User: What surface does this minibinder cover on the TipAS antibiotic-recognition domain-containing protein from a Candidatus Saccharibacteria bacterium?

Target: MFQIDDEFLTSVGYNVASLSEAQKQQYIDEFTAEANERISERLVSELDDQQIEEFNEIQENPERAKNWLNEFHAGYHDKEEYKQILEGTGSEDDAATFYAAALWMNDAVPKYGELIQEELDNYLSQLVKMREAADAIASN

Starting binder: MLLLLLAAAVVRSGSRRLRRIRRRARRRRGGSPRARRRRFREFLSPILAFQLLDESEVSDEEIREFKEAALRIYVDYRKEIYSE

Backbone model:
């Protein structure tokens, strides 16, 4: 188990020492599934259908990805991040689709990292309140 | 800490996600708006894991390992979604 799992559970309000490994994994799985759903819904809300279709075309068709990169990010082959991606994917087709998707997201939703952090902070705050309410009920 | 938790989840659950994607891909034939948004969502997680990790939270070596794992999972997702 990553040390960050216990940090997260403590932040919600659990007494981590009292949790089994199965309970920890259940709570982490529930958080990550719901968090991913909230994040994807937030990003989709920033996009129209044509933008979503363009992203999917870039993922489906490496030539579409390469054309997009050459049009909007000329010289991408020389970028250190592209080289890292090429090494990790093992093919120019997969590297192009991945790199295009990453740059496309920055272009389409400026500061999307801040939006994601906001959704995560909001969800954590909600979990804290739910934990507090559950603890109050158990005390009655 | 929350972004790192999500990135770790992509690495830890990749095989389970691939099995779900494989089952859904068998049913997907057209380009309905619902199917297009679902495909968008399936690719988003490994891309975010790669893009949003902050070196200040973990060592450079751990960040590199997470990013490499996200790329491998992305390749597997593309293969399963768009393979024959």
């Amino acid at each position: 188990m990553f040390q960050i799992d216990d940090e997260f559970l403590t932040s919600v309000g659990y007494n981590v020492a009292s949790l089994s490994e199965a309970q920890k994994q259940q709570y982490i799985d529930e958080f990550t599934a719901e968090a991913n759903e909230r994040i994807s819904e937030r990003l989709v809300s920033e996009l129209d259908d044509q933008q979503i279709e363009e992203f999917n075309e870039i993922q489906e068709n490496p030539e579409r990805a390469k054309n997009w990169l050459n049009e909007f990010h000329a010289g991408y082959h020389d970028k250190e991040e592209y080289k890292q991606i090429l090494e990790g994917t093992g093919s120019e087709d997969d590297a192009a689709t991945f790199y295009a998707a990453a740059l496309w997201m920055n272009d389409a939703v400026p500061k999307y990292g801040e939006l994601i952090q906001e959704e995560l902070d909001n969800y954590l705050s909600q979990l804290v309140k739910m934990r507090e309410a559950a603890d109050a009920i158990a005390s009655n | 800490m929350l972004l790192l938790l999500l990135a770790a989840a992509v690495v830890r659950s990749g095989s389970r996600r691939l099995r779900r994607i494989r089952r859904r891909a068998r049913r997907r034939r057209g380009g309905s708006p619902r199917a297009r948004r679902r495909r968008f969502r399936e690719f988003l997680s490994p891309i975010l894991a790669f893009q949003l990790l902050d070196e200040s939270e973990v060592s450079d070596e751990e960040i590199r390992e997470f990013k490499e794992a996200a790329l491998r999972i992305y390749v597997d997702y593309r293969k399963e979604i768009y393979s024959e």

Model: It covers a broad, mostly helical surface of hydrophobic patches and acidic residues. Binder helix 1 lies against the target's F8, F31 and L120, helix 2 against F55, F98 and M105, and helix 3 against T89, D94 and T97. Every structure and outcome here is computed, and none is measured. Each design is built on and compared with the baseline, the best so far.

User: In the binder, L3 touches the target's L120, L48 its Y112 and I116, and R78 its Q59, D94 and T97. What do L3→F, L48→R and R78→W do?

Model: The design ranks far worse, and no reliable pose emerges. Putting charge on a hydrophobic patch and removing the salt bridge to target D94 could both contribute.

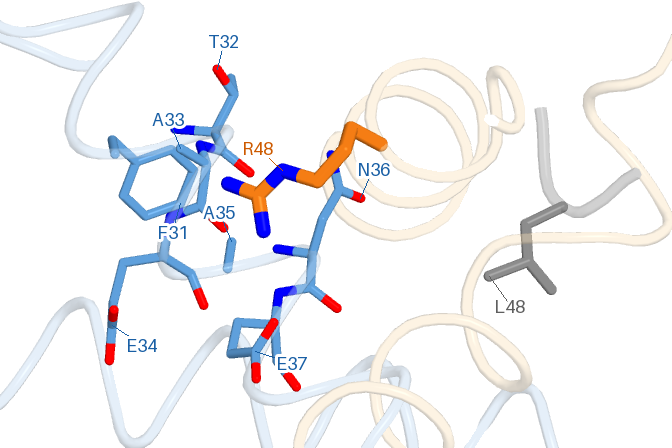
L48→R is overlaid on the baseline pose with target T32, A35 and N36, the old side chain gray, the new orange and target residues blue. In every panel, a dashed line is a polar contact in that particular model; the description keeps to bonds found in a majority of the models.

User: What about L71→A and R78→N in helix 3? L71 rests on target I85, G88, T89 and F98, while R78 pairs with D94.

Model: Binding is predicted to be far worse. The binder cannot be placed with confidence, though shorter side chains plausibly sacrifice both packing and charge pairing.

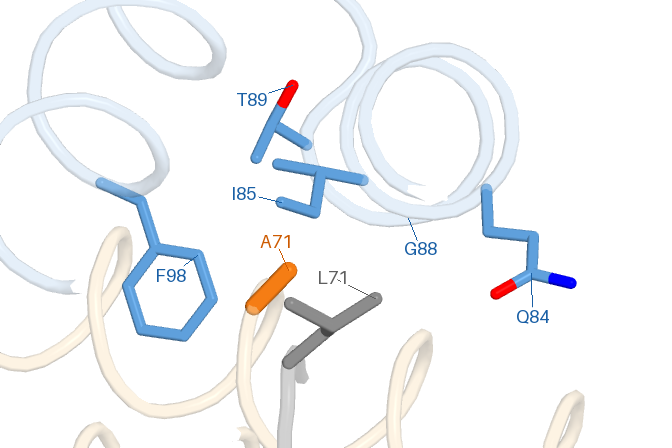
L71→A is shown with target I85, G88, T89 and F98.

User: And F40→Y with V75→M? In helix 2, F40 sits among target V44, L47, F55 and M105; V75 meets T89 and D94.

Model: This pair ranks worse. Both keep their partners and Y40 adds target I52, but binder Y74 loses its hydrogen bond to the target's F98 backbone. A hydroxyl may suit the nonpolar patch poorly, or methionine may crowd helix 3.

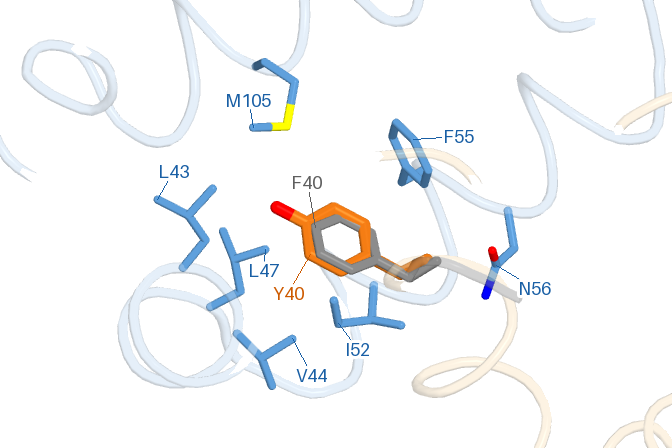
F40→Y is shown among target V44, L47, I52, F55 and M105.

User: R16 grazes target D29, F50 contacts E81, Q84, I85 and F98, and V75 contacts T89 and D94. How do R16→Y, F50→W and V75→H fare?

Model: They are predicted to impair binding greatly. W50 and H75 hydrogen-bond to target E81 and D94 respectively, but H75 leaves T89 and Y16 has no lasting partner. The new bonds apparently cannot offset disturbed packing.

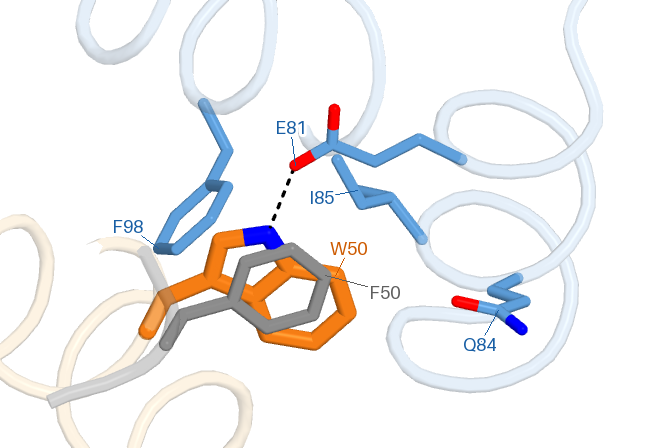
F50→W appears beside target E81, Q84, I85 and F98.

User: What of S13→N and E68→R, where neither original residue consistently touches the target?

Model: The design ranks better and becomes the baseline. N13 only brushes target D29 and R68 has no stable partner, while binder Q51 gains a hydrogen bond to target Y112. Direct contacts explain little, but added positive charge may suit this acidic target.

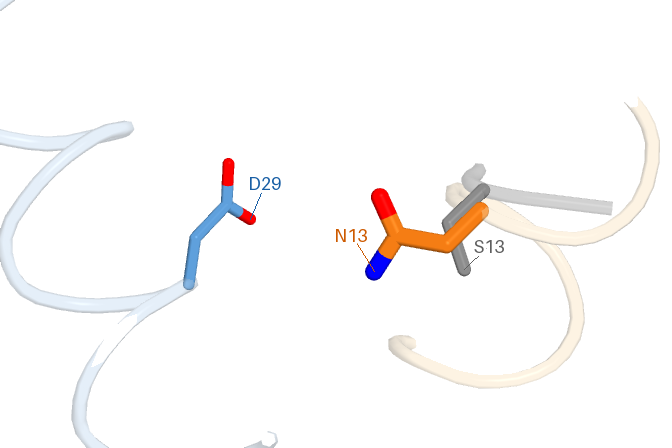
S13→N is shown near target D29.

User: I47 lies on target F55, F98 and A102, Q51 bonds to A102 and Y112, and R78 to Q59 and D94. What happens with I47→V, Q51→Y and R78→K?

Model: The design is predicted to bind worse. K78 keeps those bonds and adds one to target T97, but V47 leaves F55 and Y51 trades its hydrogen bonds for one to E81. The helix 2 losses seem the likelier cause.

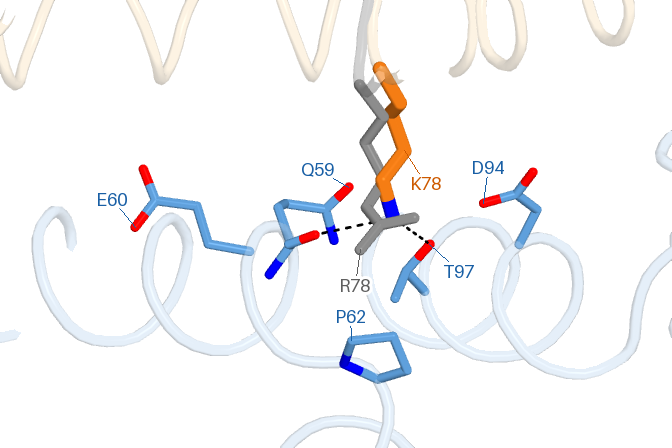
R78→K is shown with target Q59, D94 and T97.

User: Binder M1 touches target E7 and F8, L6 touches I39 and L120, and I47 touches F55, F98 and A102. What follows from M1→Q, L6→R and I47→L?

Model: Predicted binding is much worse, and the pose shifts. R6 bonds to the target's F2 backbone, binder L47 trades F55 for A101 and M105, and binder L2 leaves target F8, F31 and L120. Polar replacements probably dislodge helix 1 from its hydrophobic bed.

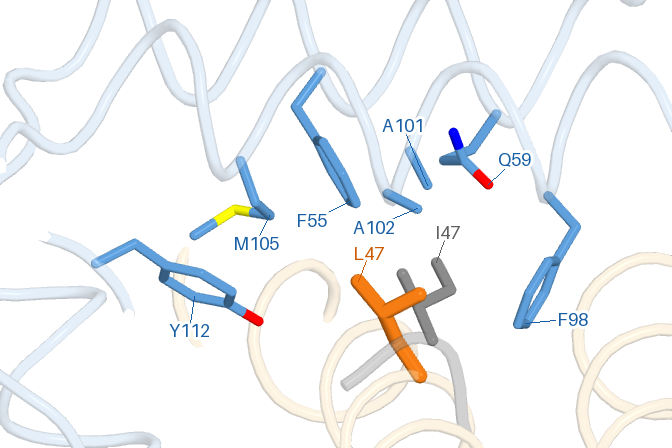
I47→L is shown with target F55, F98, A101 and M105.

User: How about L4→Y, F40→L and Y74→F? L4 touches the target's M1, F40 its patch around M105, and Y74 hydrogen-bonds to its Q59, T97 and F98.

Model: These rank worse. Y4 moves to target I4, L40 loses L47 and M105, and F74 packs without hydrogen bonds. An underfilled patch and the missing hydroxyl may both matter.

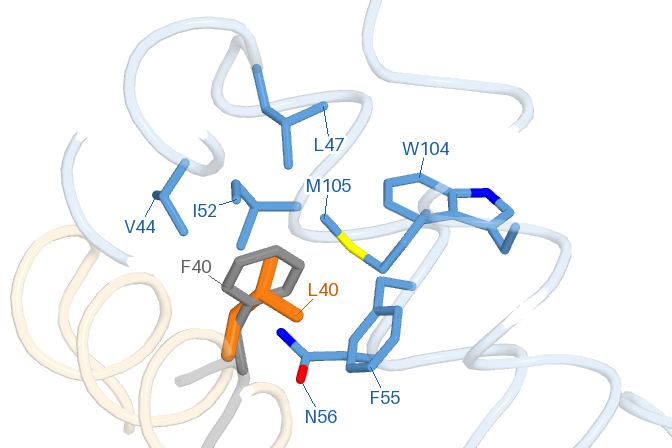
F40→L appears among target V44, L47, F55 and M105.

User: L2 contacts target F8, F31, L120 and L124, R37 pairs with D49, and F50 lies beside E81 and F98. What do L2→G, R37→H and F50→D give?

Model: The design is predicted to bind far worse, and its placement is uncertain. Aspartate may repel target E81, while the other replacements probably give up packing and a salt bridge.

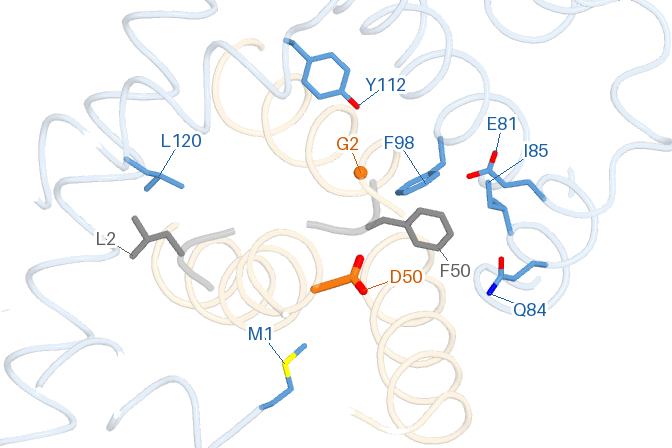
L2→G and F50→D are overlaid on the baseline pose with target E81, F98 and L120.

User: And L44→T, L53→M and E55→Y? L44 rests on target M105, while L53 and E55 skim target M1 and Y112.

Model: Together they rank worse. T44 only grazes target S40, F55 and M105, and the other two find no lasting partner. Threonine may be too small and polar here.

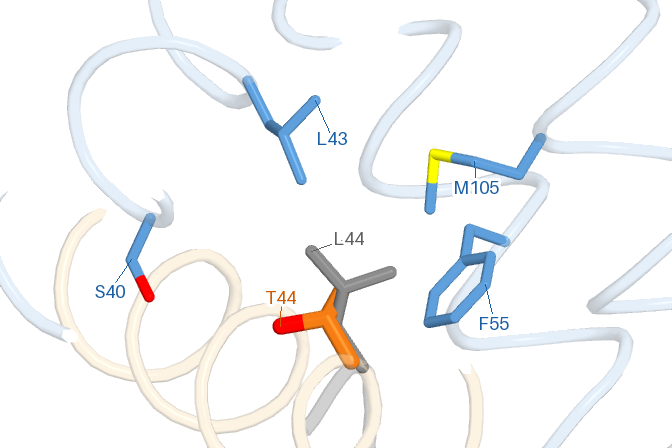
L44→T is shown with target S40, F55 and M105.

User: L5 nestles among target I4, D5, F8, I28, F31 and T32, and L44 meets M105. What about L5→F and L44→F?

Model: They are predicted to impair binding. F5 loses target I28 and F31; F44 adds L43, but binder L48 leaves Y112. The rings may be too bulky for these sites.

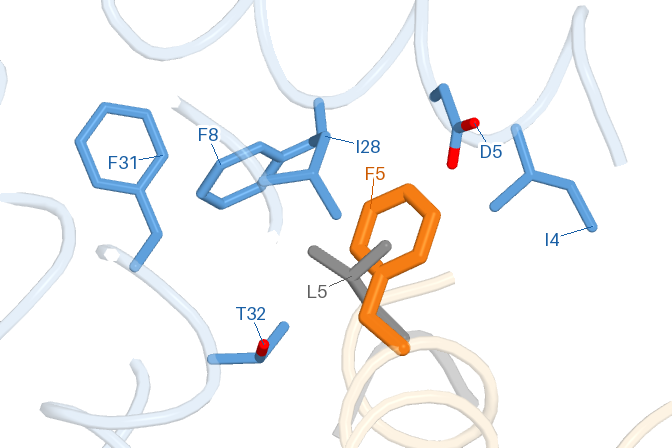
L5→F appears with target I4, F8, I28 and F31.

User: L71 covers target I85 and F98, Y74 bonds to Q59 and T97, and R78 to D94. How do L71→V, Y74→M and R78→H fare?

Model: The design ranks far worse, with no dependable pose. Helix 3 probably loses packing, hydrogen bonds and charge pairing at once.

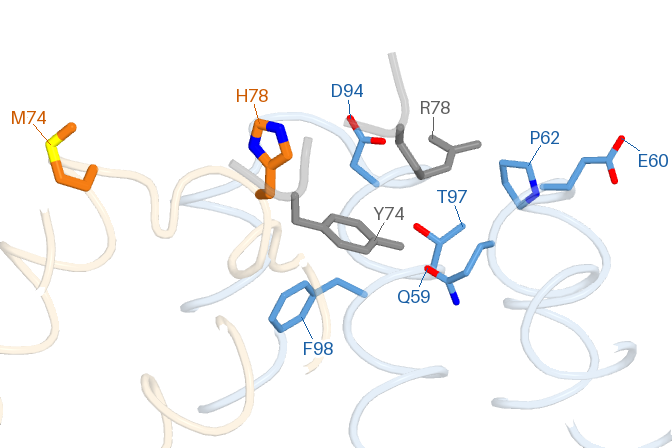
R78→H and Y74→M are overlaid on the baseline pose with target Q59, D94, T97 and F98.

User: What of L2→T and L5→A, where both leucines contact target F8 and F31, among others?

Model: Predicted binding is essentially unchanged, so the baseline stays. Both lose target F31, but T2 keeps F8, L120 and L124, and A5 keeps I4 and F8. The remaining packing apparently suffices.

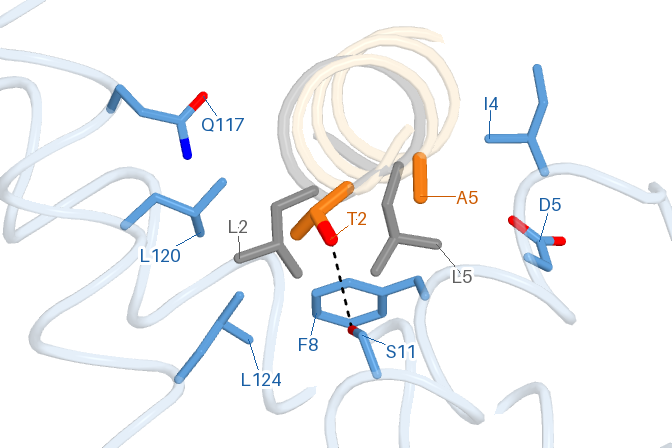
L2→T and L5→A are shown with target I4, F8, L120 and L124.

User: L4 touches target M1, and R41 meets S40 and pairs with E37. What follows from L4→F and R41→A?

Model: The design ranks about level and is not kept. F4 shifts to target I4, and A41 merely brushes S40. The salt bridge to E37 seems dispensable.

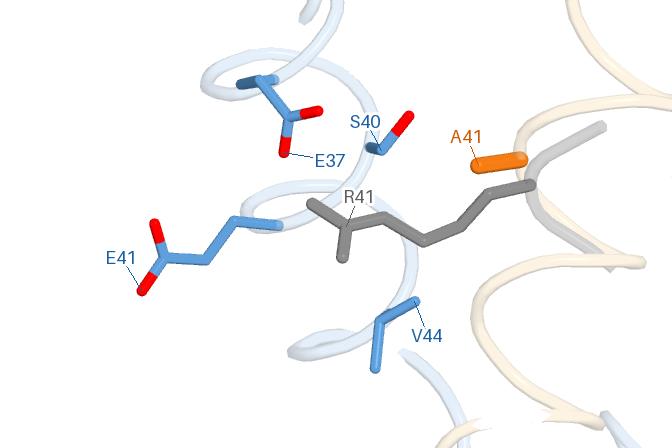
R41→A appears beside target E37 and S40.

User: And L6→Q, R41→Y and V75→L? L6 contacts target I39 and L120, R41 contacts E37 and S40, and V75 contacts T89 and D94.

Model: Binding is predicted to be much worse. Y41 lies on target S40, E41 and V44, and L75 keeps its partners, but Q6 only grazes N36 and binder L2 loses F31 and L124. As with arginine, a polar residue at position 6 may loosen helix 1.

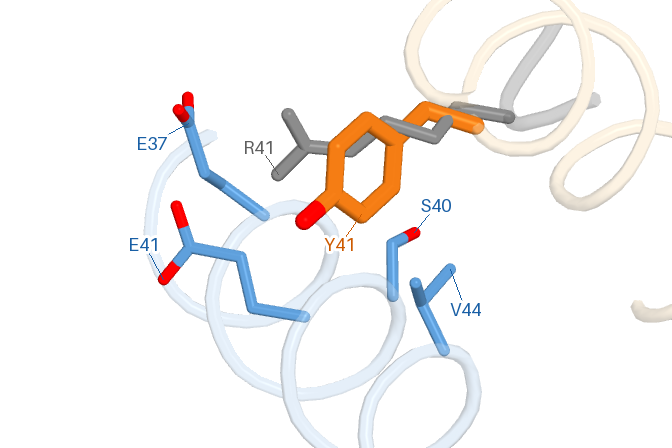
R41→Y is shown with target S40, E41 and V44.

User: Binder M1 touches target E7 and F8, L44 touches M105, and F50 touches E81, Q84, I85 and F98. What do M1→S, L44→I and F50→Y do?

Model: They are predicted to improve binding, and all enter the baseline. I44 adds target F55, Y50 keeps I85 and F98, and S1 makes little contact. Isoleucine may fit where threonine is too polar and phenylalanine too large, though its effect is not isolated.

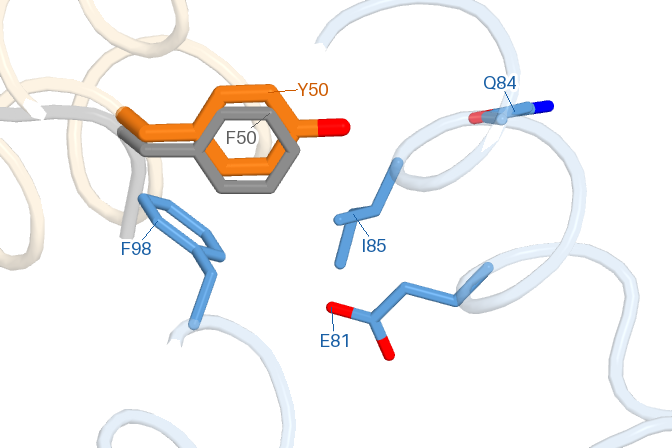
F50→Y appears with target E81, Q84, I85 and F98.

User: S45 has no regular partner, while Q51 touches target A102 and bonds to Y112. How about S45→Q and Q51→Y?

Model: This design ranks worse. Q45 gains a hydrogen bond to target S40, while Y51 again swaps Y112 for E81. Both designs with Y51 fall behind, suggesting that glutamine fits better.

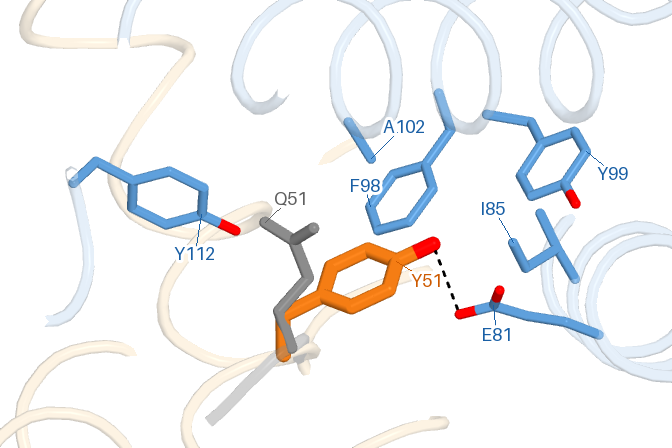
Q51→Y is shown with target E81, F98, A102 and Y112.

User: What about A9→G, P33→R and R78→K? A9 touches target T32, P33 has no stable contact, and R78 engages Q59, D94 and T97.

Model: The design is predicted to bind better and becomes the baseline. R33 forms a salt bridge with target D49, K78 keeps D94 and hydrogen-bonds to T97, and G9 skims T32. The new charge pair may help; K78 also appears in a design that ranks worse, so its share is unclear.

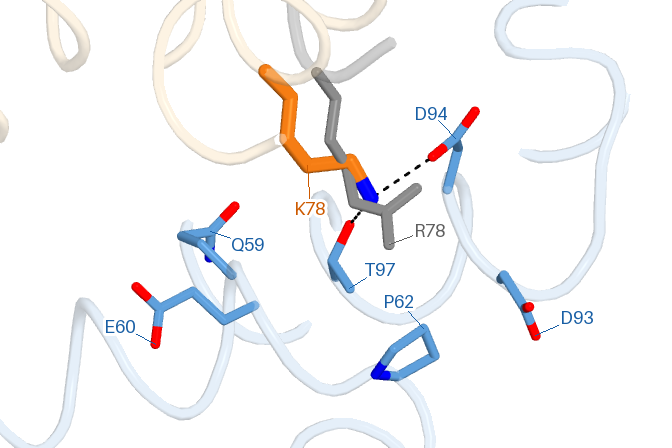
R78→K appears beside target Q59, D94 and T97.

User: L2 contacts target F31, L120 and L124, R39 brushes N56 and E60, and L71 covers I85, G88, T89 and F98. How do L2→F, R39→E and L71→Y fare?

Model: They rank far worse. Y71 keeps its partners and E39 meets target N56, but F2 leaves F31 and L120 for the region around F8. The ring may displace helix 1, and glutamate may be unwelcome near target E60.

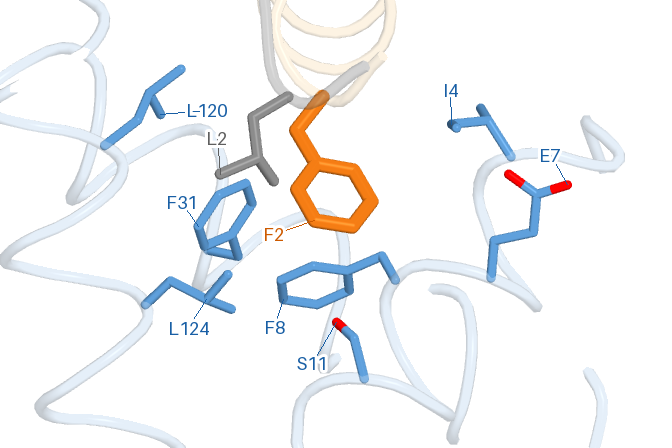
L2→F is shown with target F8, F31, L120 and L124.

User: Which design is best overall?

Model: It carries M1→S, A9→G, S13→N, P33→R, L44→I, F50→Y, E68→R and R78→K. It ranks far better than the start, with a confidently predicted interface.

Final binder: SLLLLLAAGVVRNGSRRLRRIRRRARRRRGGSRRARRRRFREFISPILAYQLLDESEVSDEEIREFKRAALRIYVDYKKEIYSE

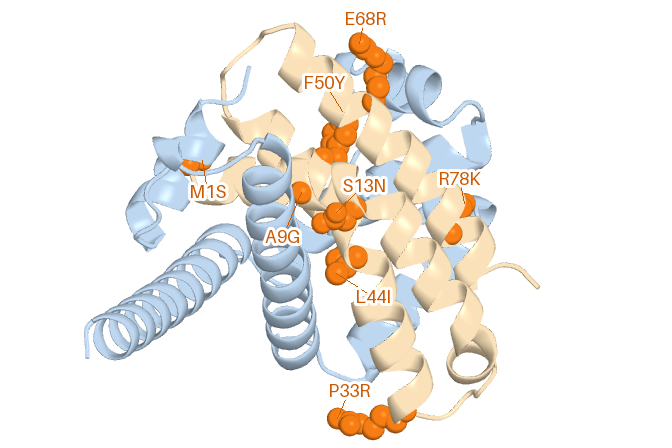
The final complex shows the target in pale blue and the binder in pale orange, with changed side chains as orange spheres.

User: What does this target want from a binder?

Model: The predictions favor a hydrophobic center on binder helix 2: phenylalanine at 40, medium aliphatic side chains at 44, 47 and 48, and tyrosine or phenylalanine at 50, with leucines at 6 and 71 on the flanking helices. Around it, they favor Q51 bonding to target Y112, Y74 bonding to Q59 and T97, and positive residues at 33, 37 and 78 facing D49 and D94. Positions 2, 5 and 41 appear to tolerate smaller side chains.

Because replacements come in groups, these preferences are inferences. The predictions argue against polar or charged residues on the hydrophobic patches, acids near the target's acids, larger rings at snug sites, and stripping helix 3 of its hydrogen bonds and salt bridge.